The starting design was a 63-residue minibinder that laid its fourth β-strand alongside a strand of its target, a DUF4625 domain-containing protein from Carboxylicivirga sediminis. Every structure and every effect of a sequence change described here was computed, not measured.

Target sequence: MTNPLYPGASAPFTIKAKRLEDGSITAVTNMKSIEAICIHKHTGTEIKKFFYDPTGETKEGYVNFHVPVDKMSITATMSEAETDALEEGTYDMMVVLRYYDARFEGGVRTAKYKALWFTIKKK

Starting binder sequence: MKKEKSFIDKKGLNVTVSIDEEDEDNYALNFDIDGKVAFVVEIPKSLLKGEISSEAILDEIES

The two are predicted to dock like this:
Amino acid sequence: MTNPLYPGASAPFTIKAKRLEDGSITAVTNMKSIEAICIHKHTGTEIKKFFYDPTGETKEGYVNFHVPVDKMSITATMSEAETDALEEGTYDMMVVLRYYDARFEGGVRTAKYKALWFTIKKK
Amino acid sequence: MKKEKSFIDKKGLNVTVSIDEEDEDNYALNFDIDGKVAFVVEIPKSLLKGEISSEAILDEIES
């Protein structure tokens, strides 16, 4: 059996930045921006998009991550109603990081990784 | 048990991903990009109802 999601469950997805020296958690404000994009794999349809920017800016077509006061994490969530409404199929959760790296043009590198996938099956 | 995999991303940088199952409620996927930036993605274990192996998770992340 592939990785089926629990239908109708709230699906939180948390991202934390780590300090390289000791692997401890550090503030997400050190990133230029972070996105998470839920994509229906078969069709390529973007289901929900989340955005974080330490300046508090918004991005058209995105909702903001939940950011606790301490700024040590960000959370993307799909509600029970949202997961219940999804069509059958496999969904990828892509994480897009923009981080500072002087080796790249403009001093910023954009990296994109599939951080998770899940499958919706109807009753 | 240690679950870790490395791959080269589209810009030629080495990425190492490891899965930490220590927490009762969450998997923690640790990403290290070329020794320059690190982040972790936490995923509720209840979300992965299909009972898949850490190796299958790591294989999927690479693509």

The binder's Ala38, Val40 and Glu42 made backbone hydrogen bonds with target Lys18, Lys16 and Thr14, respectively. Several hydrophobic binder side chains gathered around target Tyr113, while the binder's Asp9, Asp34 and Glu60 formed salt bridges. Each mutant was compared with the working design, the best sequence up to that point. Below, residues belong to the binder unless marked as the target's.

The first mutant, p.Val37Thr, changed a fourth-strand valine that rested against target Met31 and Tyr99. The modelled interface was essentially unchanged, and the substitution was not kept. Threonine, similar in shape but more polar, still reached the tyrosine, suggesting that the lost methionine contact mattered little.

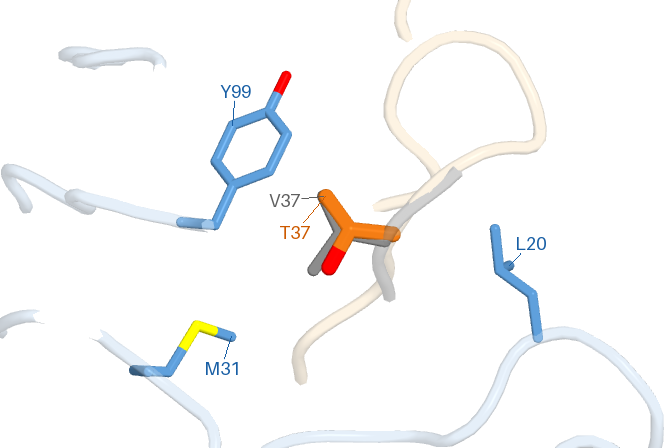
The p.Val37Thr site with target Leu20, Met31 and Tyr99; in the close-ups, the old side chain is gray, the new one orange and the target's residues blue. Dashes in these pictures mark polar contacts in a single prediction; the description keeps to bonds found in a majority of the models.

In p.Phe31Met/p.Leu48Pro/p.Ser63Asp, the original phenylalanine lay against target Tyr113, the leucine met target Asn3, and the serine had no regular partner. Predicted binding stayed about level, so the starting design remained in place. Met31 still touched the tyrosine, whereas Pro48 and Asp63 made no lasting contact. The binder shifted, gaining a contact with target Met93 and losing several others.

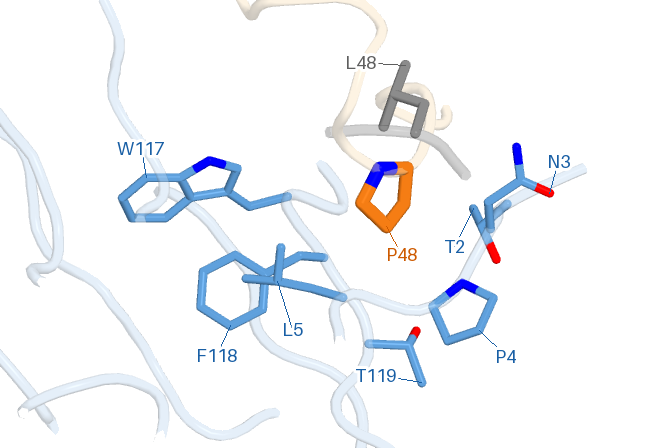
The p.Leu48Pro site beside target residues including Asn3, Leu5 and Trp117.

Next came p.Lys36Ile/p.Val37Thr/p.Ile52Asp. Lys36 had leaned on target Arg103, Val37 on target Met31 and Tyr99, and the loop residue Ile52 on target Asn3 and Trp117. This mutant was predicted to bind more tightly and became the working design. Ile36 nestled against target Tyr99, Asp101 and Arg103, Thr37 kept the tyrosine contact, and Asp52 only grazed target Thr2. Replacing a positive charge beside an arginine with a strand-friendly hydrophobic group plausibly helped. Thr37 had been neutral alone, but the contributions of the other two substitutions could not be separated.

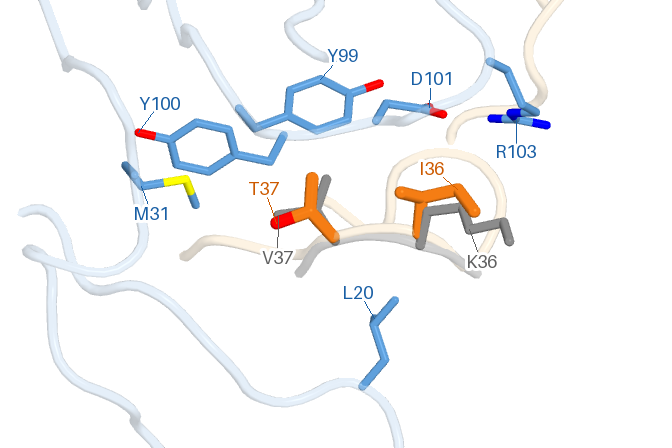
The p.Lys36Ile/p.Val37Thr pair with target residues including Tyr99, Asp101 and Arg103.

At the end of the fourth strand, p.Pro44Val replaced a proline that sat against target Pro12. The modelled interface deteriorated sharply, and the mutant was dropped. No reliable binding arrangement emerged, so there were no new contacts to interpret. The proline's rigid ring may have shaped the strand's exit.

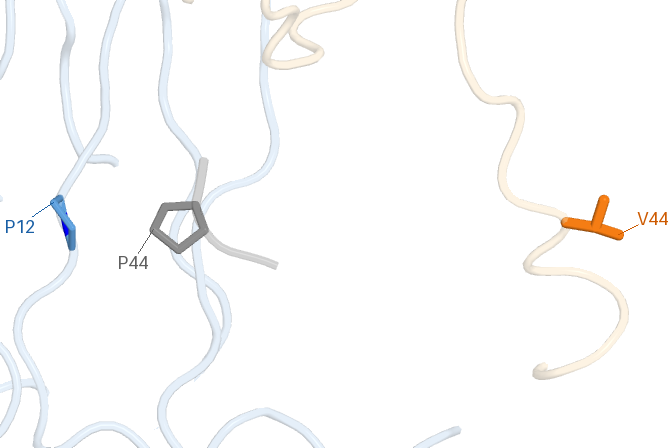
The p.Pro44Val mutant laid onto the earlier design's pose, beside target Pro12.

The mutant p.Asp9Ala/p.Asn30His/p.Lys49Glu altered an aspartate that formed a salt bridge with target Arg109 and a hydrogen bond with target Tyr113. Asn30 had hydrogen-bonded to target Lys18, and Lys49 had no consistent contact. The combination was expected to reduce affinity and was set aside. His30 preserved its hydrogen bond and Glu49 gained a backbone one to target Asn3, but Ala9 lost both partners. That made the aspartate the likeliest explanation, though it had not been changed alone.

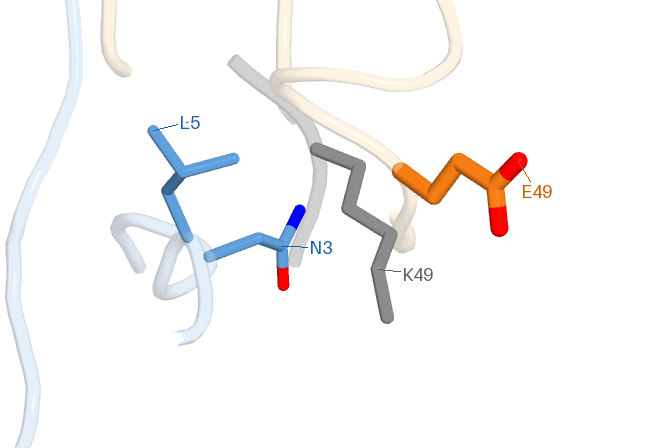
The p.Lys49Glu site with target Asn3 and Leu5.

A single substitution, p.Asp9Thr, then changed the same link to target Arg109 and Tyr113. Predicted binding was much worse, and the aspartate stayed. Threonine held neither partner, and nearby Phe7, Lys11 and Leu13 each lost a contact too. The aspartate seemed to anchor this whole corner of the binder.

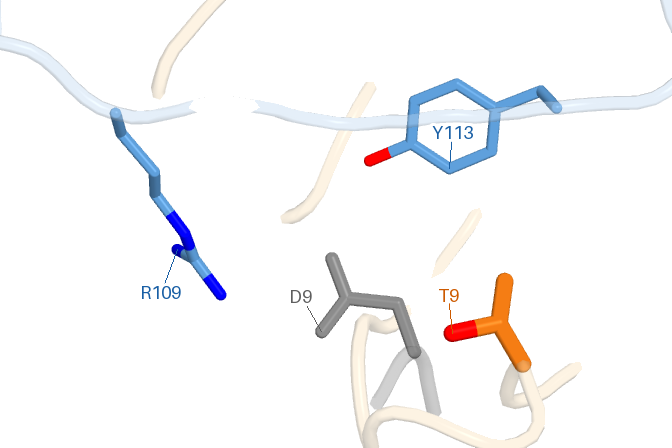
The p.Asp9Thr site with target Arg109 and Tyr113.

Before p.Phe7Leu/p.Lys11Ser/p.Glu42Ile, Phe7 touched target Tyr113 and Lys11 touched target Arg109. Glu42 paired its backbone with target Thr14 and its charge with target Lys16. The substitutions left expected affinity much as it was and were not adopted. Leu7 lost the tyrosine, while Ser11 hydrogen-bonded to the arginine and met target Phe104. Ile42 gave up the salt bridge but kept the backbone bond and lay against the lysine. Gains and losses may have cancelled.

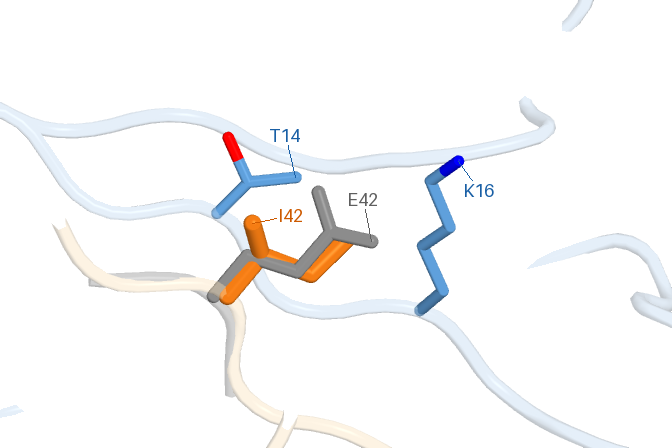
The p.Glu42Ile site with target Thr14 and Lys16.

In the helix, p.Glu60Leu removed a glutamate that had a salt bridge to target Lys41 and a backbone hydrogen bond with target Lys114. The modelled interface held roughly steady, and the working design stood. Leu60 settled against target Leu116, while Glu62 formed salt bridges with both lysines, probably covering for the missing charge.

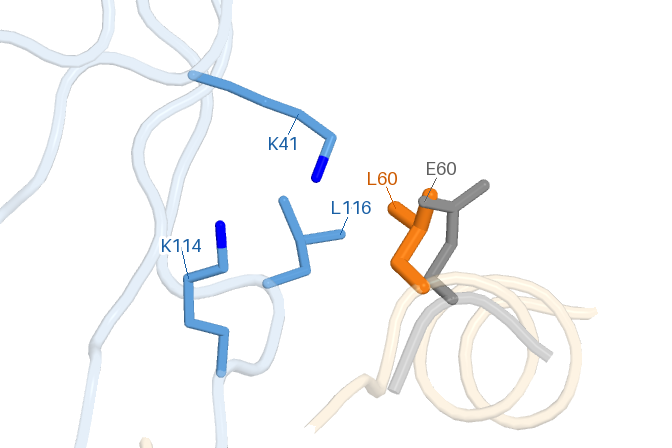
The p.Glu60Leu site with target Lys41, Lys114 and Leu116.

With p.Asp9Asn, the partner of target Arg109 and Tyr113 became an amide of nearly the same shape. This mutant was predicted to bind far more weakly and was discarded. Asn9 made no stable contact, and Phe7, Lys11 and Leu13 again lost contacts, despite gains along the fourth strand. Since alanine, threonine and asparagine all let go of the target, the negative charge was probably essential to this anchor.

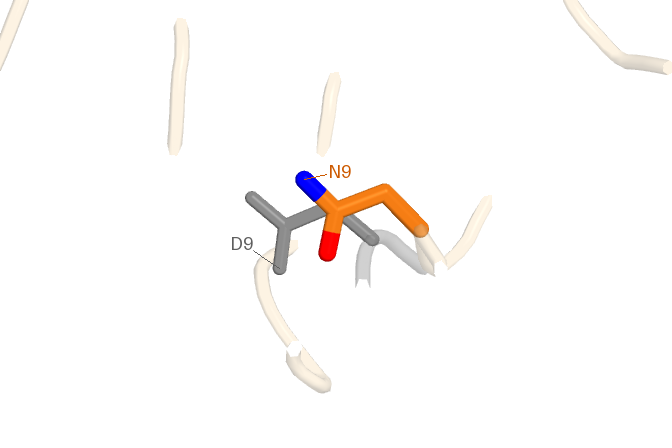
The p.Asp9Asn site with the old binder laid onto the new pose, where no target residue is close enough to be drawn.

The substitution p.Leu48Tyr changed a loop leucine that, in the working design, only brushed target Leu116 and Trp117. The modelled interface improved greatly, and this mutant became the working design. Tyr48 lay against the leucine and hydrogen-bonded to the backbone of both target residues. Its long ring and hydroxyl apparently reached an opportunity that neither leucine nor the earlier proline could use.

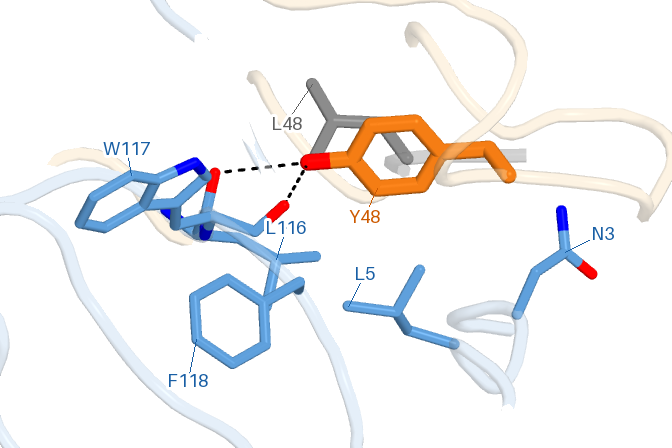
The p.Leu48Tyr site with target residues including Leu116, Trp117 and Phe118.

Another tyrosine arrived with p.Phe31Tyr, replacing the third-strand ring that rested on target Tyr113. It was predicted to bind worse and was not retained. Tyr31 kept that contact and added a hydrogen bond to the backbone of target Lys114, so the contacts did not explain the decline. Given the earlier tolerance of methionine in a combination, the site may prefer a nonpolar side chain.

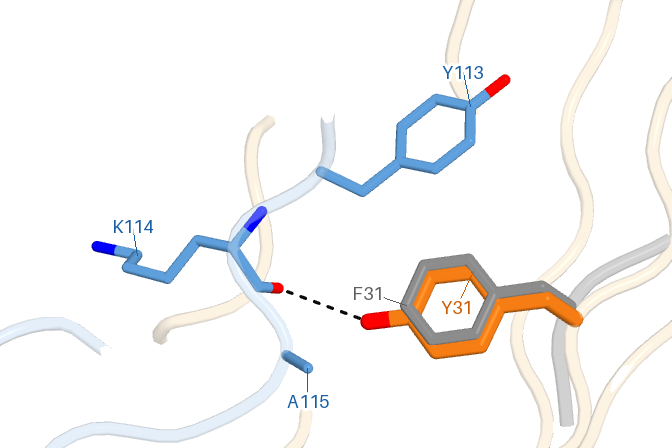
The p.Phe31Tyr site with target Tyr113, Lys114 and Ala115.

Three fourth-strand residues changed in p.Ile36Asn/p.Phe39Tyr/p.Glu42Phe. Ile36 had contacted target Tyr99, Asp101 and Arg103; Phe39, target Val95, Leu97 and Tyr113; and Glu42, target Thr14 and Lys16. Expected affinity fell steeply, and none was kept. Asn36 merely skimmed target Leu20 and Arg103, Tyr39 brought a hydroxyl to the same largely hydrophobic partners, and Phe42 kept the backbone bond without the salt bridge. Any of these could have contributed.

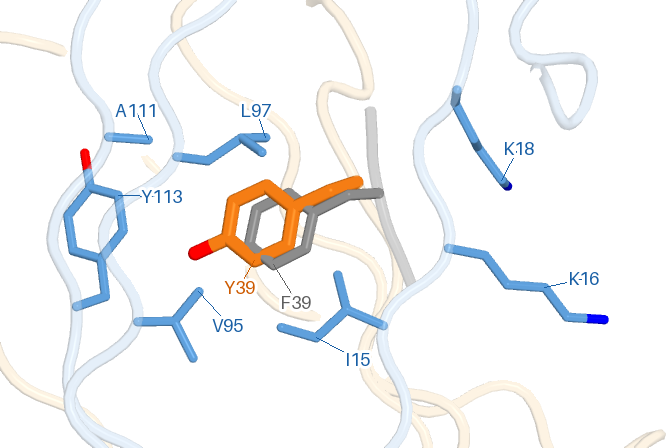
The p.Phe39Tyr site with target residues including Val95, Leu97 and Tyr113.

On its own, p.Phe39Leu shrank the side chain that spanned target Val95, Leu97 and Tyr113. The mutant was predicted to bind much more weakly, so phenylalanine remained. Leu39 touched only target Ile15 and Leu97, and Tyr48 lost its hold on target Leu116. The full ring seemed necessary to fill this patch and seat the rest of the binder.

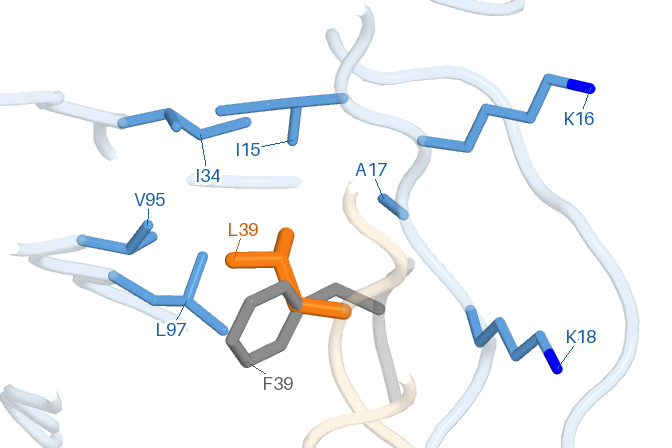
The p.Phe39Leu site with target residues including Ile15, Val95 and Leu97.

In p.Leu13Lys/p.Ile36Asn/p.Ile43Val, the outgoing Leu13 had touched target Phe104 and Arg109, Ile36 target Tyr99, Asp101 and Arg103, and Ile43 target Met93. A large deterioration of the modelled interface ruled this mutant out. Lys13 put a positive charge near target Arg109, and Asp9 lost its salt bridge to that residue. Asn36 again made only glancing contact, while Val43 met target Phe13 instead. Charge repulsion was a plausible cause, although its share could not be isolated.

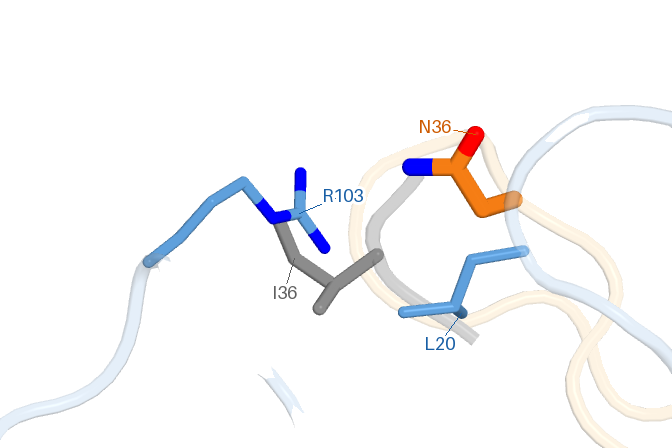
The p.Ile36Asn site with target Leu20 and Arg103, the old binder laid onto the new pose.

The mutant p.Glu42Leu changed only the glutamate that bonded to the backbone of target Thr14 and formed a salt bridge with target Lys16. It was expected to reduce affinity and went no further. Leu42 kept the backbone bond and touched both residues, but the salt bridge vanished and neighbouring contacts rearranged. The charge probably helped, though the earlier mutant carrying Ile42 had managed without it, perhaps because isoleucine suits strands or its companion substitutions compensated.

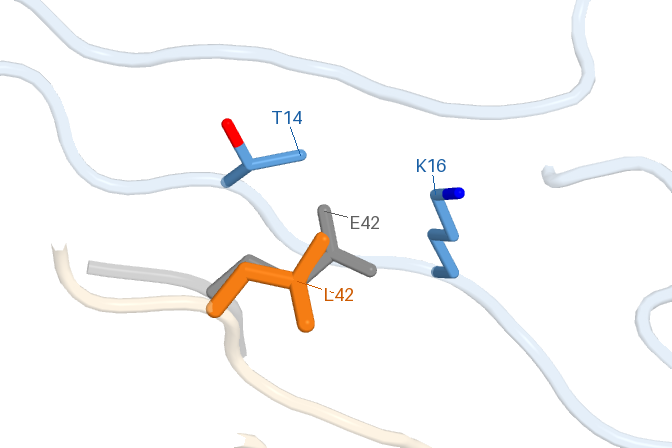
The p.Glu42Leu site with target Thr14 and Lys16.

At the same position, p.Glu42Pro put a proline in place of the partner of target Thr14 and Lys16. Predicted binding became far worse, and the glutamate stayed. The binder had no dependable placement on the target. Proline lacks a backbone amide hydrogen and distorts strands, so it probably disrupted the pairing that isoleucine, phenylalanine and leucine had all preserved.

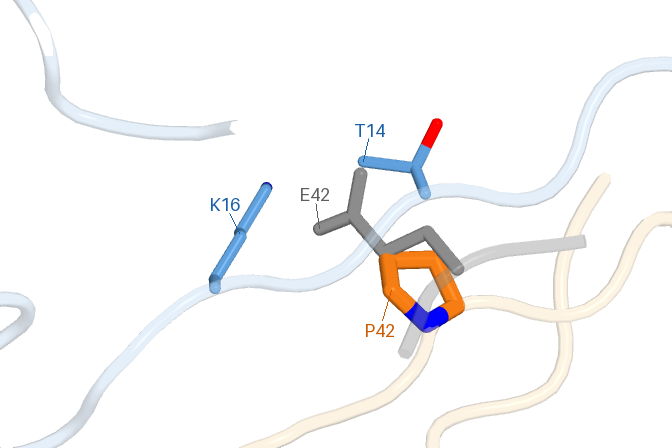
The p.Glu42Pro site with target Thr14 and Lys16.

The substitution p.Ile33Leu exchanged a third-strand isoleucine, lying against target Tyr99 and Tyr113, for its isomer. The modelled interface deteriorated greatly, and the mutant was rejected. Leu33 reached only target Tyr99. Asp9 also lost its salt bridge, and Leu13 and Phe39 each lost a contact. Isoleucine's branching close to the backbone apparently gave a fit that hydrophobicity alone could not supply.

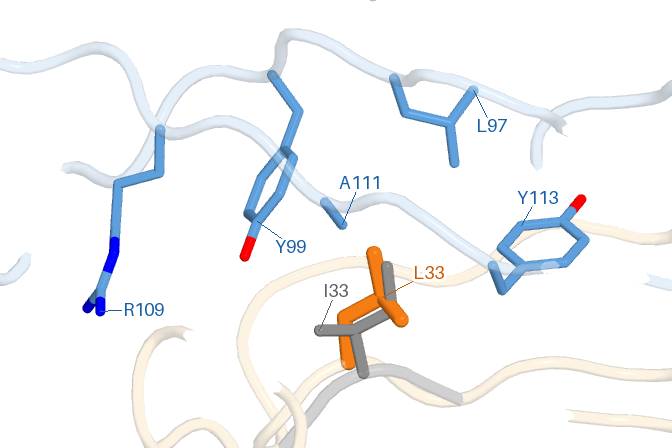
The p.Ile33Leu site with target residues including Tyr99, Arg109 and Tyr113.

The best design overall therefore carried p.Lys36Ile/p.Val37Thr/p.Leu48Tyr/p.Ile52Asp. It was predicted to bind far better than the starting design, with a confidently modelled interface.

Final binder sequence: MKKEKSFIDKKGLNVTVSIDEEDEDNYALNFDIDGITAFVVEIPKSLYKGEDSSEAILDEIES

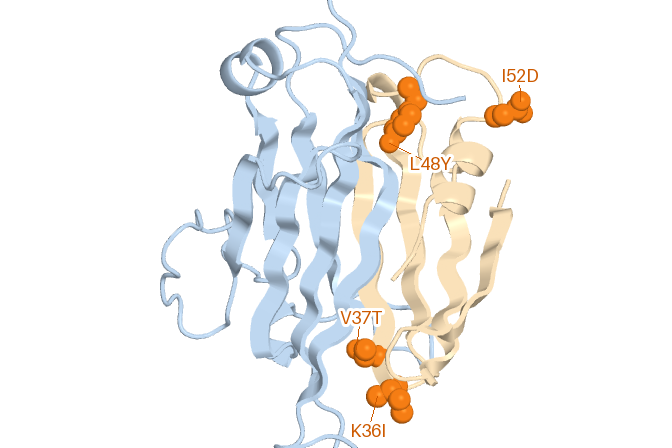
The whole final complex, with the target pale blue, the binder pale orange and the side chains that differ from the start as orange spheres.

For this target, the predictions favored an unbroken binder strand paired with target Thr14, Lys16 and Lys18, preferably with glutamate at 42 and with proline at 44 to close it. They favored aspartate at 9 facing target Arg109 and Tyr113, isoleucine at 33 against target Tyr99 and Tyr113, and phenylalanine at 39 over target Val95 and Leu97. Tyrosine at 48, reaching the backbone of target Leu116 and Trp117, gave the clearest single gain. Isoleucine at 36 also looked useful, though only tested in combinations, while positions 37 and 60 were more forgiving.

The predictions argued against neutralizing Asp9, putting proline within the paired strand, substituting leucine at 33 or 39, or adding a hydroxyl at 31. Less directly, they also disfavored a positive charge at 13, beside target Arg109.